The target is an HU family DNA-binding protein from a Candidatus Acetothermia bacterium.

Target sequence: MNKGEFIDRLSDSANLTKKEARQLLDSVLDLVSDSLQHGEEVKLVGFGKFGVRARRASSRINPQTKKPIQVAAKVVPLFKPGKELKSLVEKNLKVTAKGGVARK

The site spans several helices, strand residues and adjoining loops, and mixes hydrophobic side chains with polar and charged ones. Facing it is a helical minibinder of 89 residues.

Starting binder sequence: SNDMSDKEIKEMIEEAQKQLDEAVKNGKSLKESFLNLLVMYLMAPSKGEKVKKAFKKAYEKFKKGTKSKKGNKELAKALKEFYKALKKA

All structures and outcomes here are computed, so every effect on binding is a prediction, not a measurement. Each round alters the best design so far, and every change is in the binder.

Q: Is the binder predicted to be worse than the starting design with methionine in place of Glu32 and arginine in place of Val39?

A: Yes, predicted binding is worse. In helix 2, position 32 trades a hydrogen bond to the target's Lys43 backbone for contact with its Leu31 and Val42. Position 39 leaves target Leu44, bonding to the Gly46 backbone and meeting Phe47. The new contacts apparently do not repay the losses, though either change could be responsible.

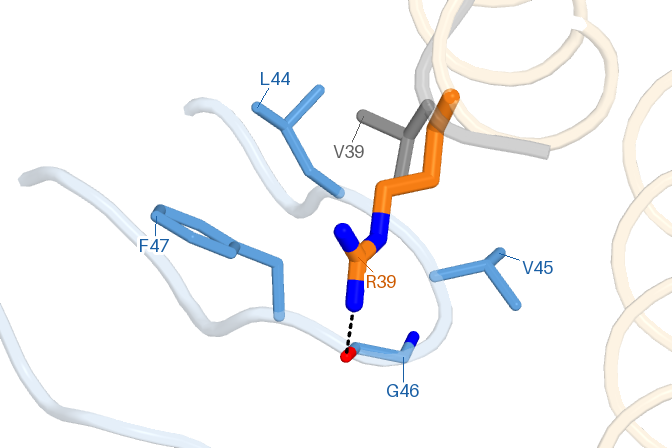
Arginine (orange) in place of Val39 (gray), with target Leu44, Val45, Gly46 and Phe47 in blue. Throughout, dashed lines are the polar contacts of just the one model drawn; the discussion ignores those that don't recur across predictions.

Q: Are arginine in place of Lys56 and isoleucine in place of Tyr59 likely to make the binder stickier?

A: No, it is predicted to be less sticky. In helix 3, Arg56 still bonds to the target's Asn15 backbone but loses its Leu16. Ile59 touches only target Leu16, giving up tyrosine's contact with Leu24 and hydrogen bonds to the Glu20 and Leu24 backbone. Isoleucine is shorter and has no hydroxyl, which may contribute.

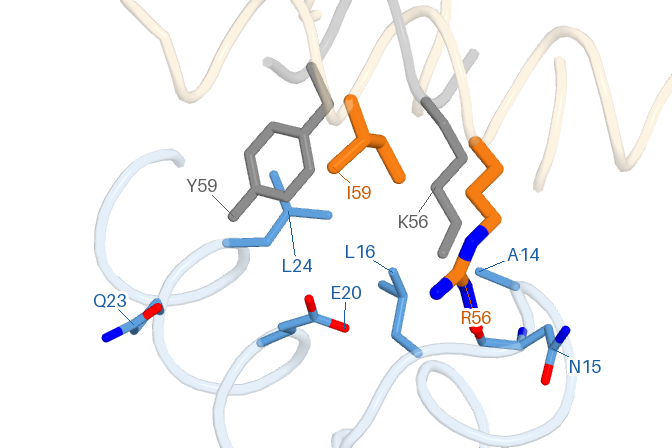
Arginine in place of Lys56 and isoleucine in place of Tyr59, with target Asn15, Leu16, Glu20 and Leu24.

Q: Does the variant with tyrosine in place of Phe62 retain less affinity?

A: No, predicted affinity is about the same. The added hydroxyl turns a glancing contact between helix 3 and target Ser27 into a hydrogen bond, which perhaps only replaces bonds to water. The change is not kept.

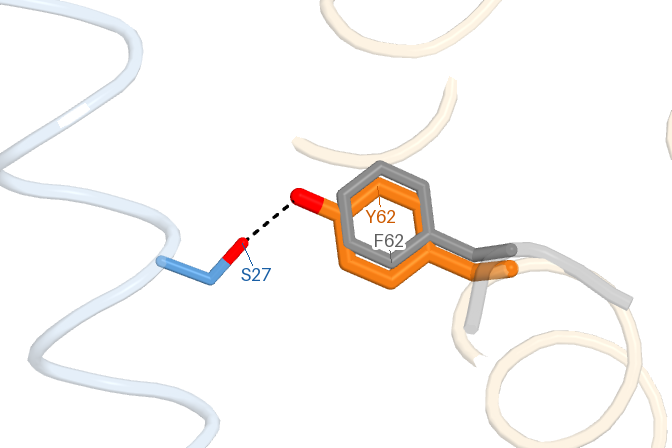
Tyrosine in place of Phe62, with target Ser27.

Q: Is binding worse with isoleucine in place of Asn36 and tyrosine in place of Phe55?

A: Yes, it is predicted to be far worse. Asn36 in helix 2 rests on target Val45 and bonds to its backbone, while Phe55 in helix 3 covers target Leu16. The variant cannot be placed reliably on the target, so its contacts offer no explanation.

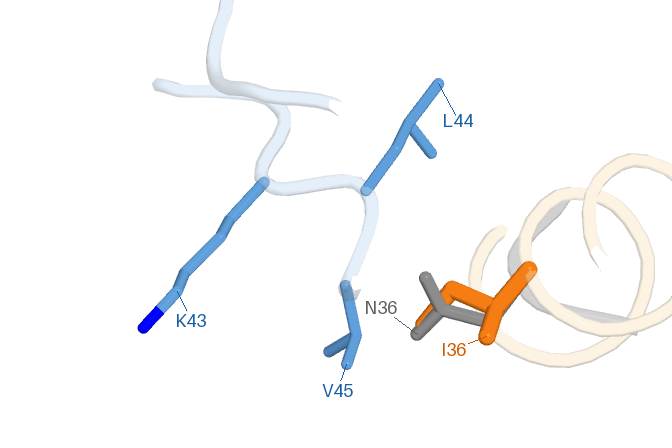
Isoleucine in place of Asn36, with target Lys43, Leu44 and Val45.

Q: Should tyrosine in place of Leu35 and glutamine in place of Lys47 make the binder stickier?

A: No, it is expected to be less sticky. Leu35 in helix 2 nestles among target Val28, Leu31 and Leu44. Tyrosine gains a hydrogen bond to target Ser27 but loses Leu44, suggesting a poorer fit. The loop change at 47 also removes a faint contact with target Ser13.

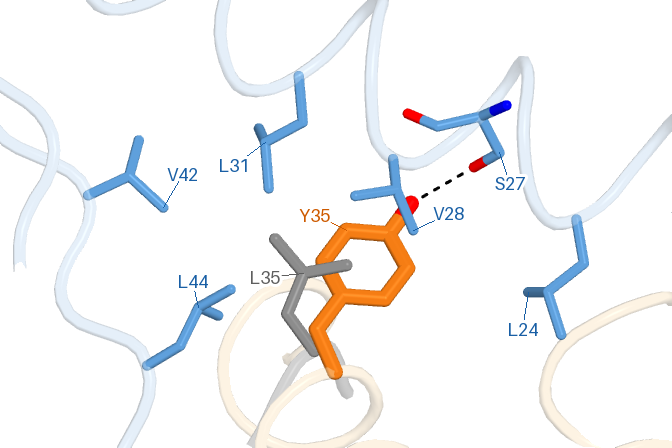
Tyrosine in place of Leu35, with target Ser27, Val28, Leu31 and Leu44.

Q: Is less affinity retained with lysine in place of Glu14 and phenylalanine in place of Thr66?

A: No, computed affinity is about level. Position 14 in helix 1 and position 66 in a loop have no lasting contact with the target before or after, which probably explains the tolerance. The starting design remains the best design so far.

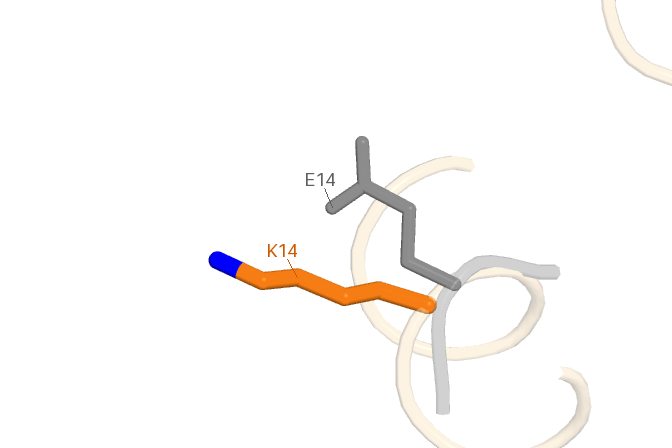
Lysine in place of Glu14, with no target residue near enough to draw.

Q: Is this a worse binder with leucine in place of Asn36?

A: Yes, modelled binding is far worse. Leucine lies against target Leu44 and Val45, but its side chain cannot hydrogen-bond to the Val45 backbone. Binder Asp3, Ala16 and Val39 lose contacts too. This lone change suggests that asparagine's amide anchors helix 2 in a way that a similarly sized hydrocarbon cannot.

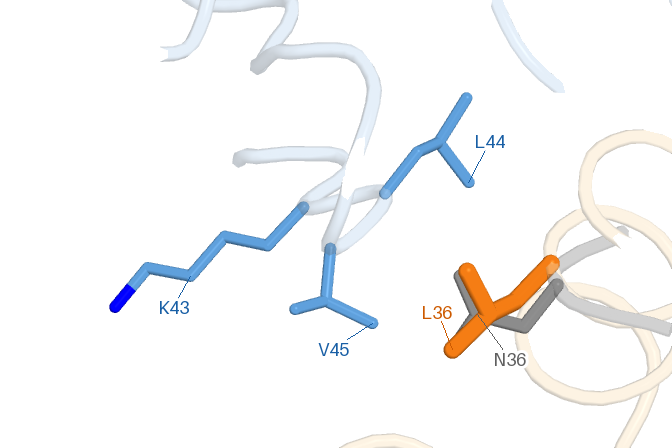
Leucine in place of Asn36, with target Lys43, Leu44 and Val45.

Q: Is isoleucine in place of Ala16 likely to add stickiness?

A: No, predicted binding is essentially unchanged. Either side chain reaches from helix 1 to target Val45, so the extra bulk finds no new partner, while binder Met12 loses touch with target Glu84. Alanine stays.

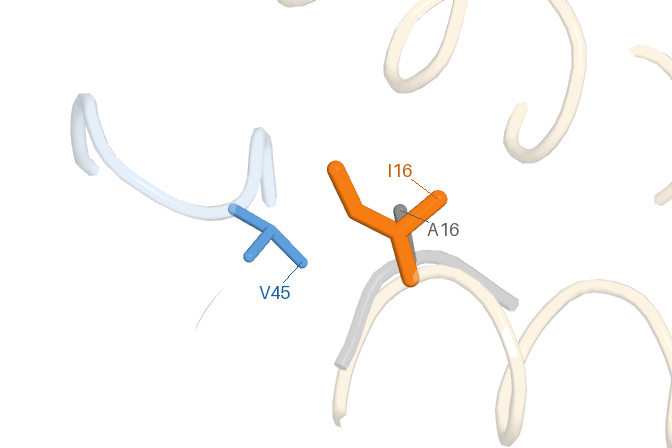
Isoleucine in place of Ala16, with target Val45.

Q: Does the binder hold less affinity with tyrosine in place of Leu38 and alanine in place of Met40?

A: Yes, predicted affinity is much lower. In helix 2, Leu38 meets target Leu24 and Met40 meets target Val45. Crowding at one spot or a gap at the other is plausible, but the variant yields no trustworthy bound structure to check.

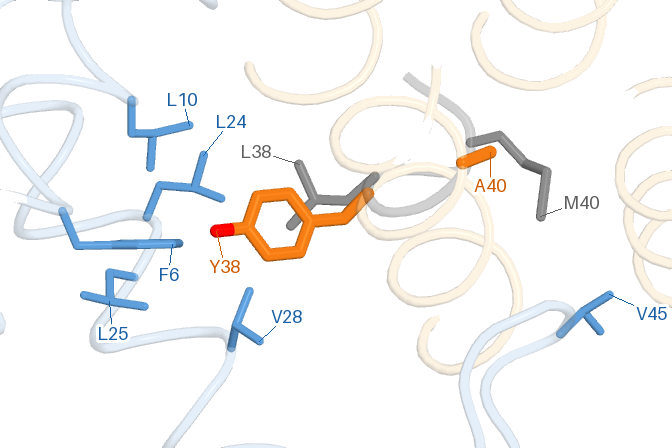
Tyrosine in place of Leu38 and alanine in place of Met40, with target Leu10, Leu24, Val28 and Val45.

Q: Does binding worsen with valine in place of Tyr41 and isoleucine in place of Tyr59?

A: Yes, it is computed to be worse. Tyr41 in helix 2 touches target Ala14 and bonds to its backbone, whereas valine does neither. Ile59 again keeps only target Leu16. Its recurrence in a weaker design casts suspicion on it, although neither round isolates it.

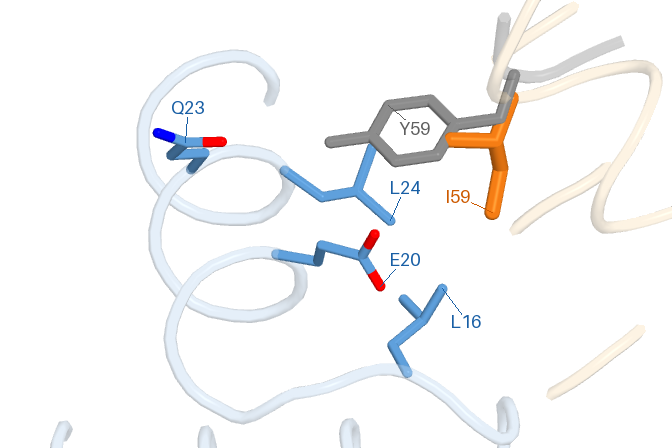
Isoleucine in place of Tyr59, with target Leu16, Glu20 and Leu24.

Q: Are tryptophan in place of Met4 and arginine in place of Tyr59 likely to make the binder stickier?

A: No, the prediction is less sticky. Trp4, in the opening loop, touches target Glu84 just as methionine does. Arg59 lies along target Leu16 and Glu20 but lacks tyrosine's backbone hydrogen bonds and its contact with target Leu24, plausibly the costlier change.

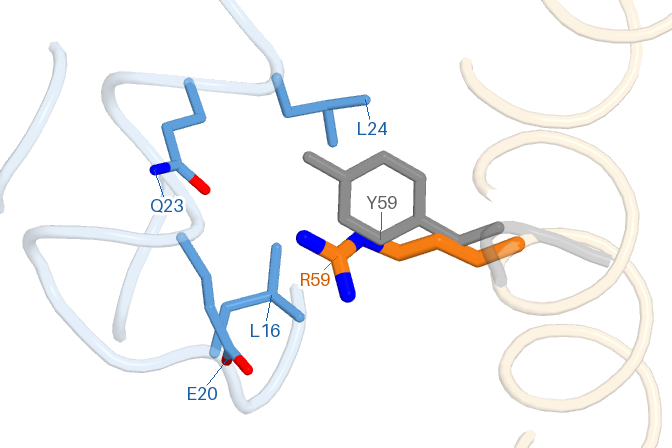
Arginine in place of Tyr59, with target Leu16, Glu20 and Leu24.

Q: Is the binder worse with valine in place of Glu15 and glutamine in place of Leu35?

A: Yes, predicted binding falls sharply. Valine cannot form the salt bridge from Glu15 in helix 1 to target Lys43, and glutamine puts a polar group where Leu35 meets hydrophobic side chains. Either could hurt, but the variant's placement is too uncertain to tell.

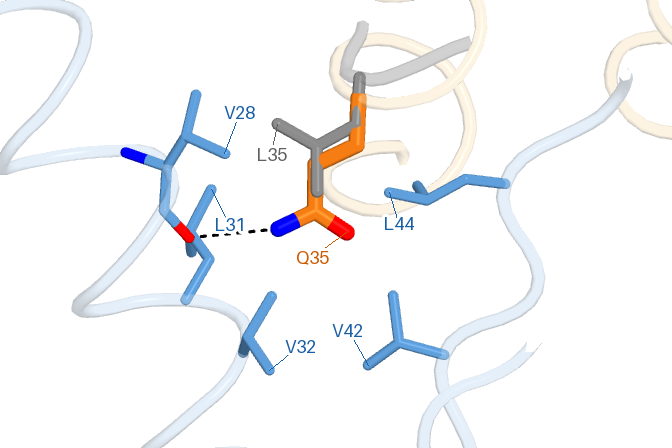
Glutamine in place of Leu35, with target Val28, Leu31 and Leu44.

Q: Should glutamine in place of Tyr41 make the binder stickier?

A: No, about the same stickiness is expected. Glutamine still touches target Ala14, and the backbone hydrogen bond shifts to target Ser13. The aromatic ring seems dispensable, but the change is not adopted.

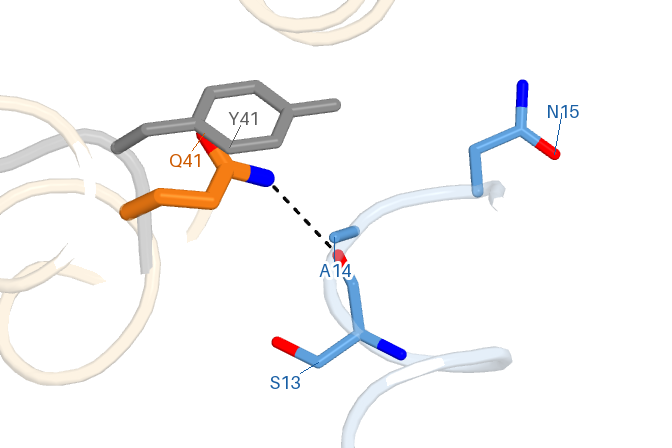
Glutamine in place of Tyr41, with target Ser13, Ala14 and Asn15.

Q: Does the variant with serine in place of Met43 retain less affinity?

A: No, its modelled affinity is similar. Met43 in helix 2 only grazes target Gly46, so there is apparently little to lose when the smaller serine makes no stable contact. The starting design still stands.

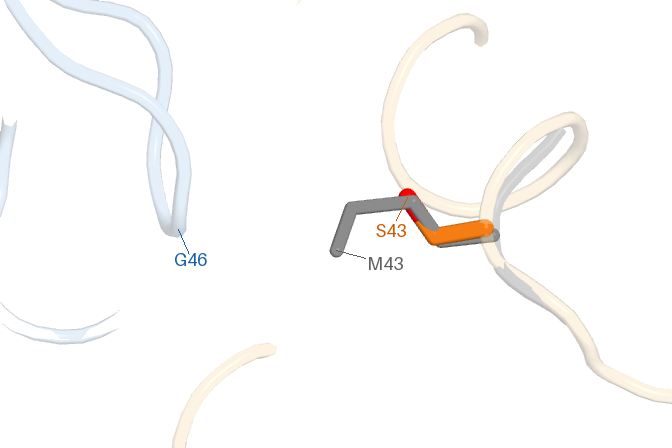
Serine in place of Met43, with target Gly46.

Q: Is this a worse binder with leucine in place of Met4?

A: No, it is predicted to bind better. Leucine keeps target Glu84 and adds Leu88, where its branched hydrophobic tip may fit more snugly. Binder Glu8 gains a hydrogen bond to target Ser87, though binder Ala16 slips off target Val45. This becomes the best design so far.

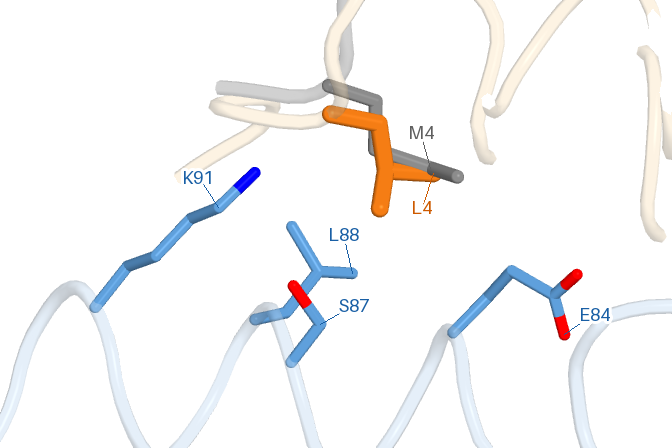
Leucine in place of Met4, with target Glu84, Ser87, Leu88 and Lys91.

Q: Is glutamate in place of Leu35 likely to make the Leu4 design stickier?

A: No, it is predicted to be far less sticky. Glutamate stays beside target Val28 and Leu31 but, like tyrosine earlier, misses Leu44. Burying a negative charge among hydrophobic side chains probably adds a heavy penalty.

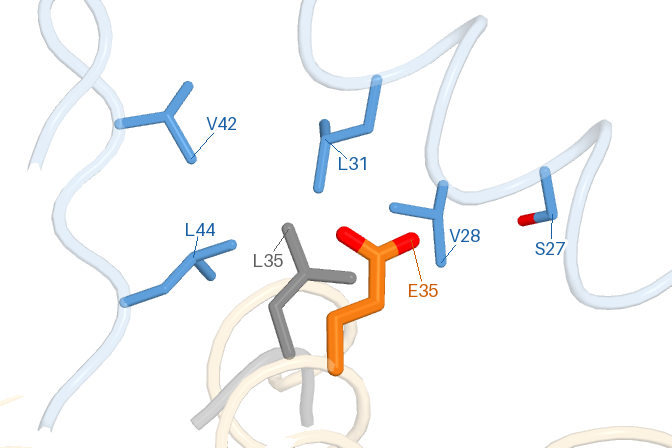
Glutamate in place of Leu35, with target Val28, Leu31 and Leu44.

Q: Is less affinity retained with tyrosine in place of Leu42?

A: Yes, computed affinity is far lower. Leu42 in helix 2 sits against target Leu10, whereas tyrosine finds no consistent partner, and binder Phe55 loses target Leu16. The larger, rigid ring may not fit the space leucine fills.

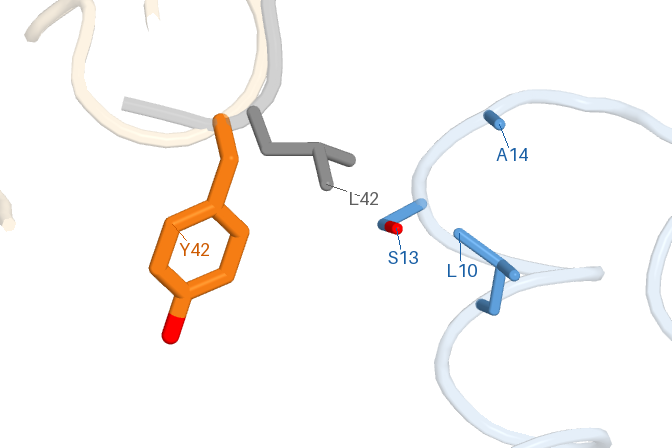
Tyrosine in place of Leu42, with target Leu10, Ser13 and Ala14.

Q: Is binding worse with glycine in place of Asp3 and leucine in place of Tyr41?

A: No, modelled binding is better. Gly3 preserves the loop's backbone hydrogen bond to target Lys91, and Leu41 touches target Ala14 without tyrosine's hydrogen bond. Binder Met43 gains target Glu84 and Leu85, and binder Glu32 gains target Val42, while the binder's Met40, Phe55 and Lys56 lose contacts. The interface may settle more favorably, but neither change can be credited alone. Both are carried forward with Leu4.

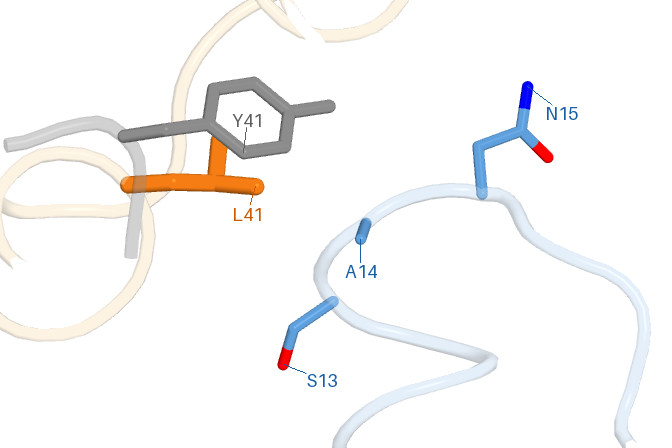
Leucine in place of Tyr41, with target Ser13, Ala14 and Asn15.

Q: Is methionine in place of Gln19 likely to make the binder stickier?

A: No, predicted stickiness is about the same. From helix 1, either side chain merely brushes target Lys43 and Val45, probably too lightly for its chemistry to matter. Glutamine stays.

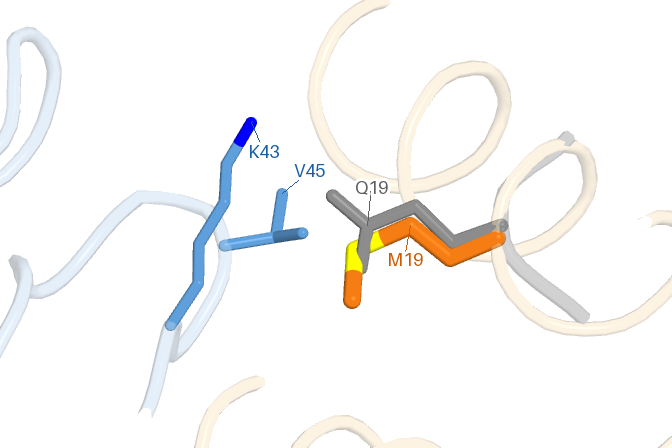
Methionine in place of Gln19, with target Lys43 and Val45.

The best design overall has glycine in place of Asp3, leucine in place of Met4 and leucine in place of Tyr41. It is predicted to bind far better than the start, with a confidently modelled interface.

Final binder sequence: SNGLSDKEIKEMIEEAQKQLDEAVKNGKSLKESFLNLLVMLLMAPSKGEKVKKAFKKAYEKFKKGTKSKKGNKELAKALKEFYKALKKA

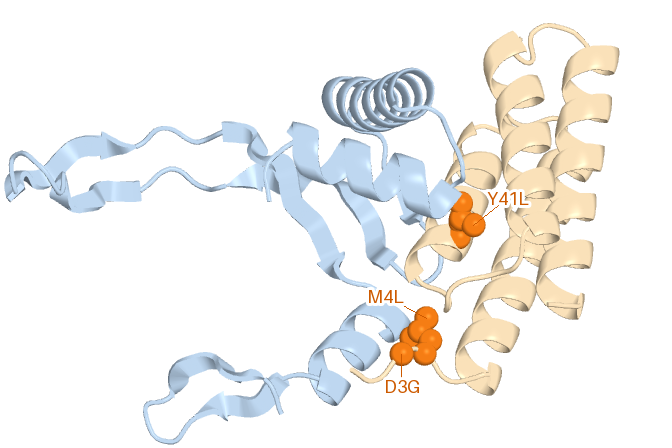
The final complex, with the target pale blue, the binder pale orange and side chains that differ from the start as orange spheres.

The predictions favor an aliphatic face on binder helix 2: Leu35 against target Val28, Leu31 and Leu44, and Leu42 against target Leu10. Alongside them, binder Asn36 supplies an amide for the target's Val45 backbone. They also favor keeping the binder's Leu38 and Val39 for hydrophobic contact, Glu15 for its salt bridge and Tyr59 for its ring and hydrogen bonds, though that evidence comes only from paired changes.

At the edges, they favor leucine at binder position 4, reaching target Leu88, and the binder's Gly3 together with Leu41. Changes at positions that scarcely meet the target bring no predicted gain. The clearest things to avoid in the binder are a negative charge at 35, a hydrophobic replacement for the amide at 36 and a bulky tyrosine at 42.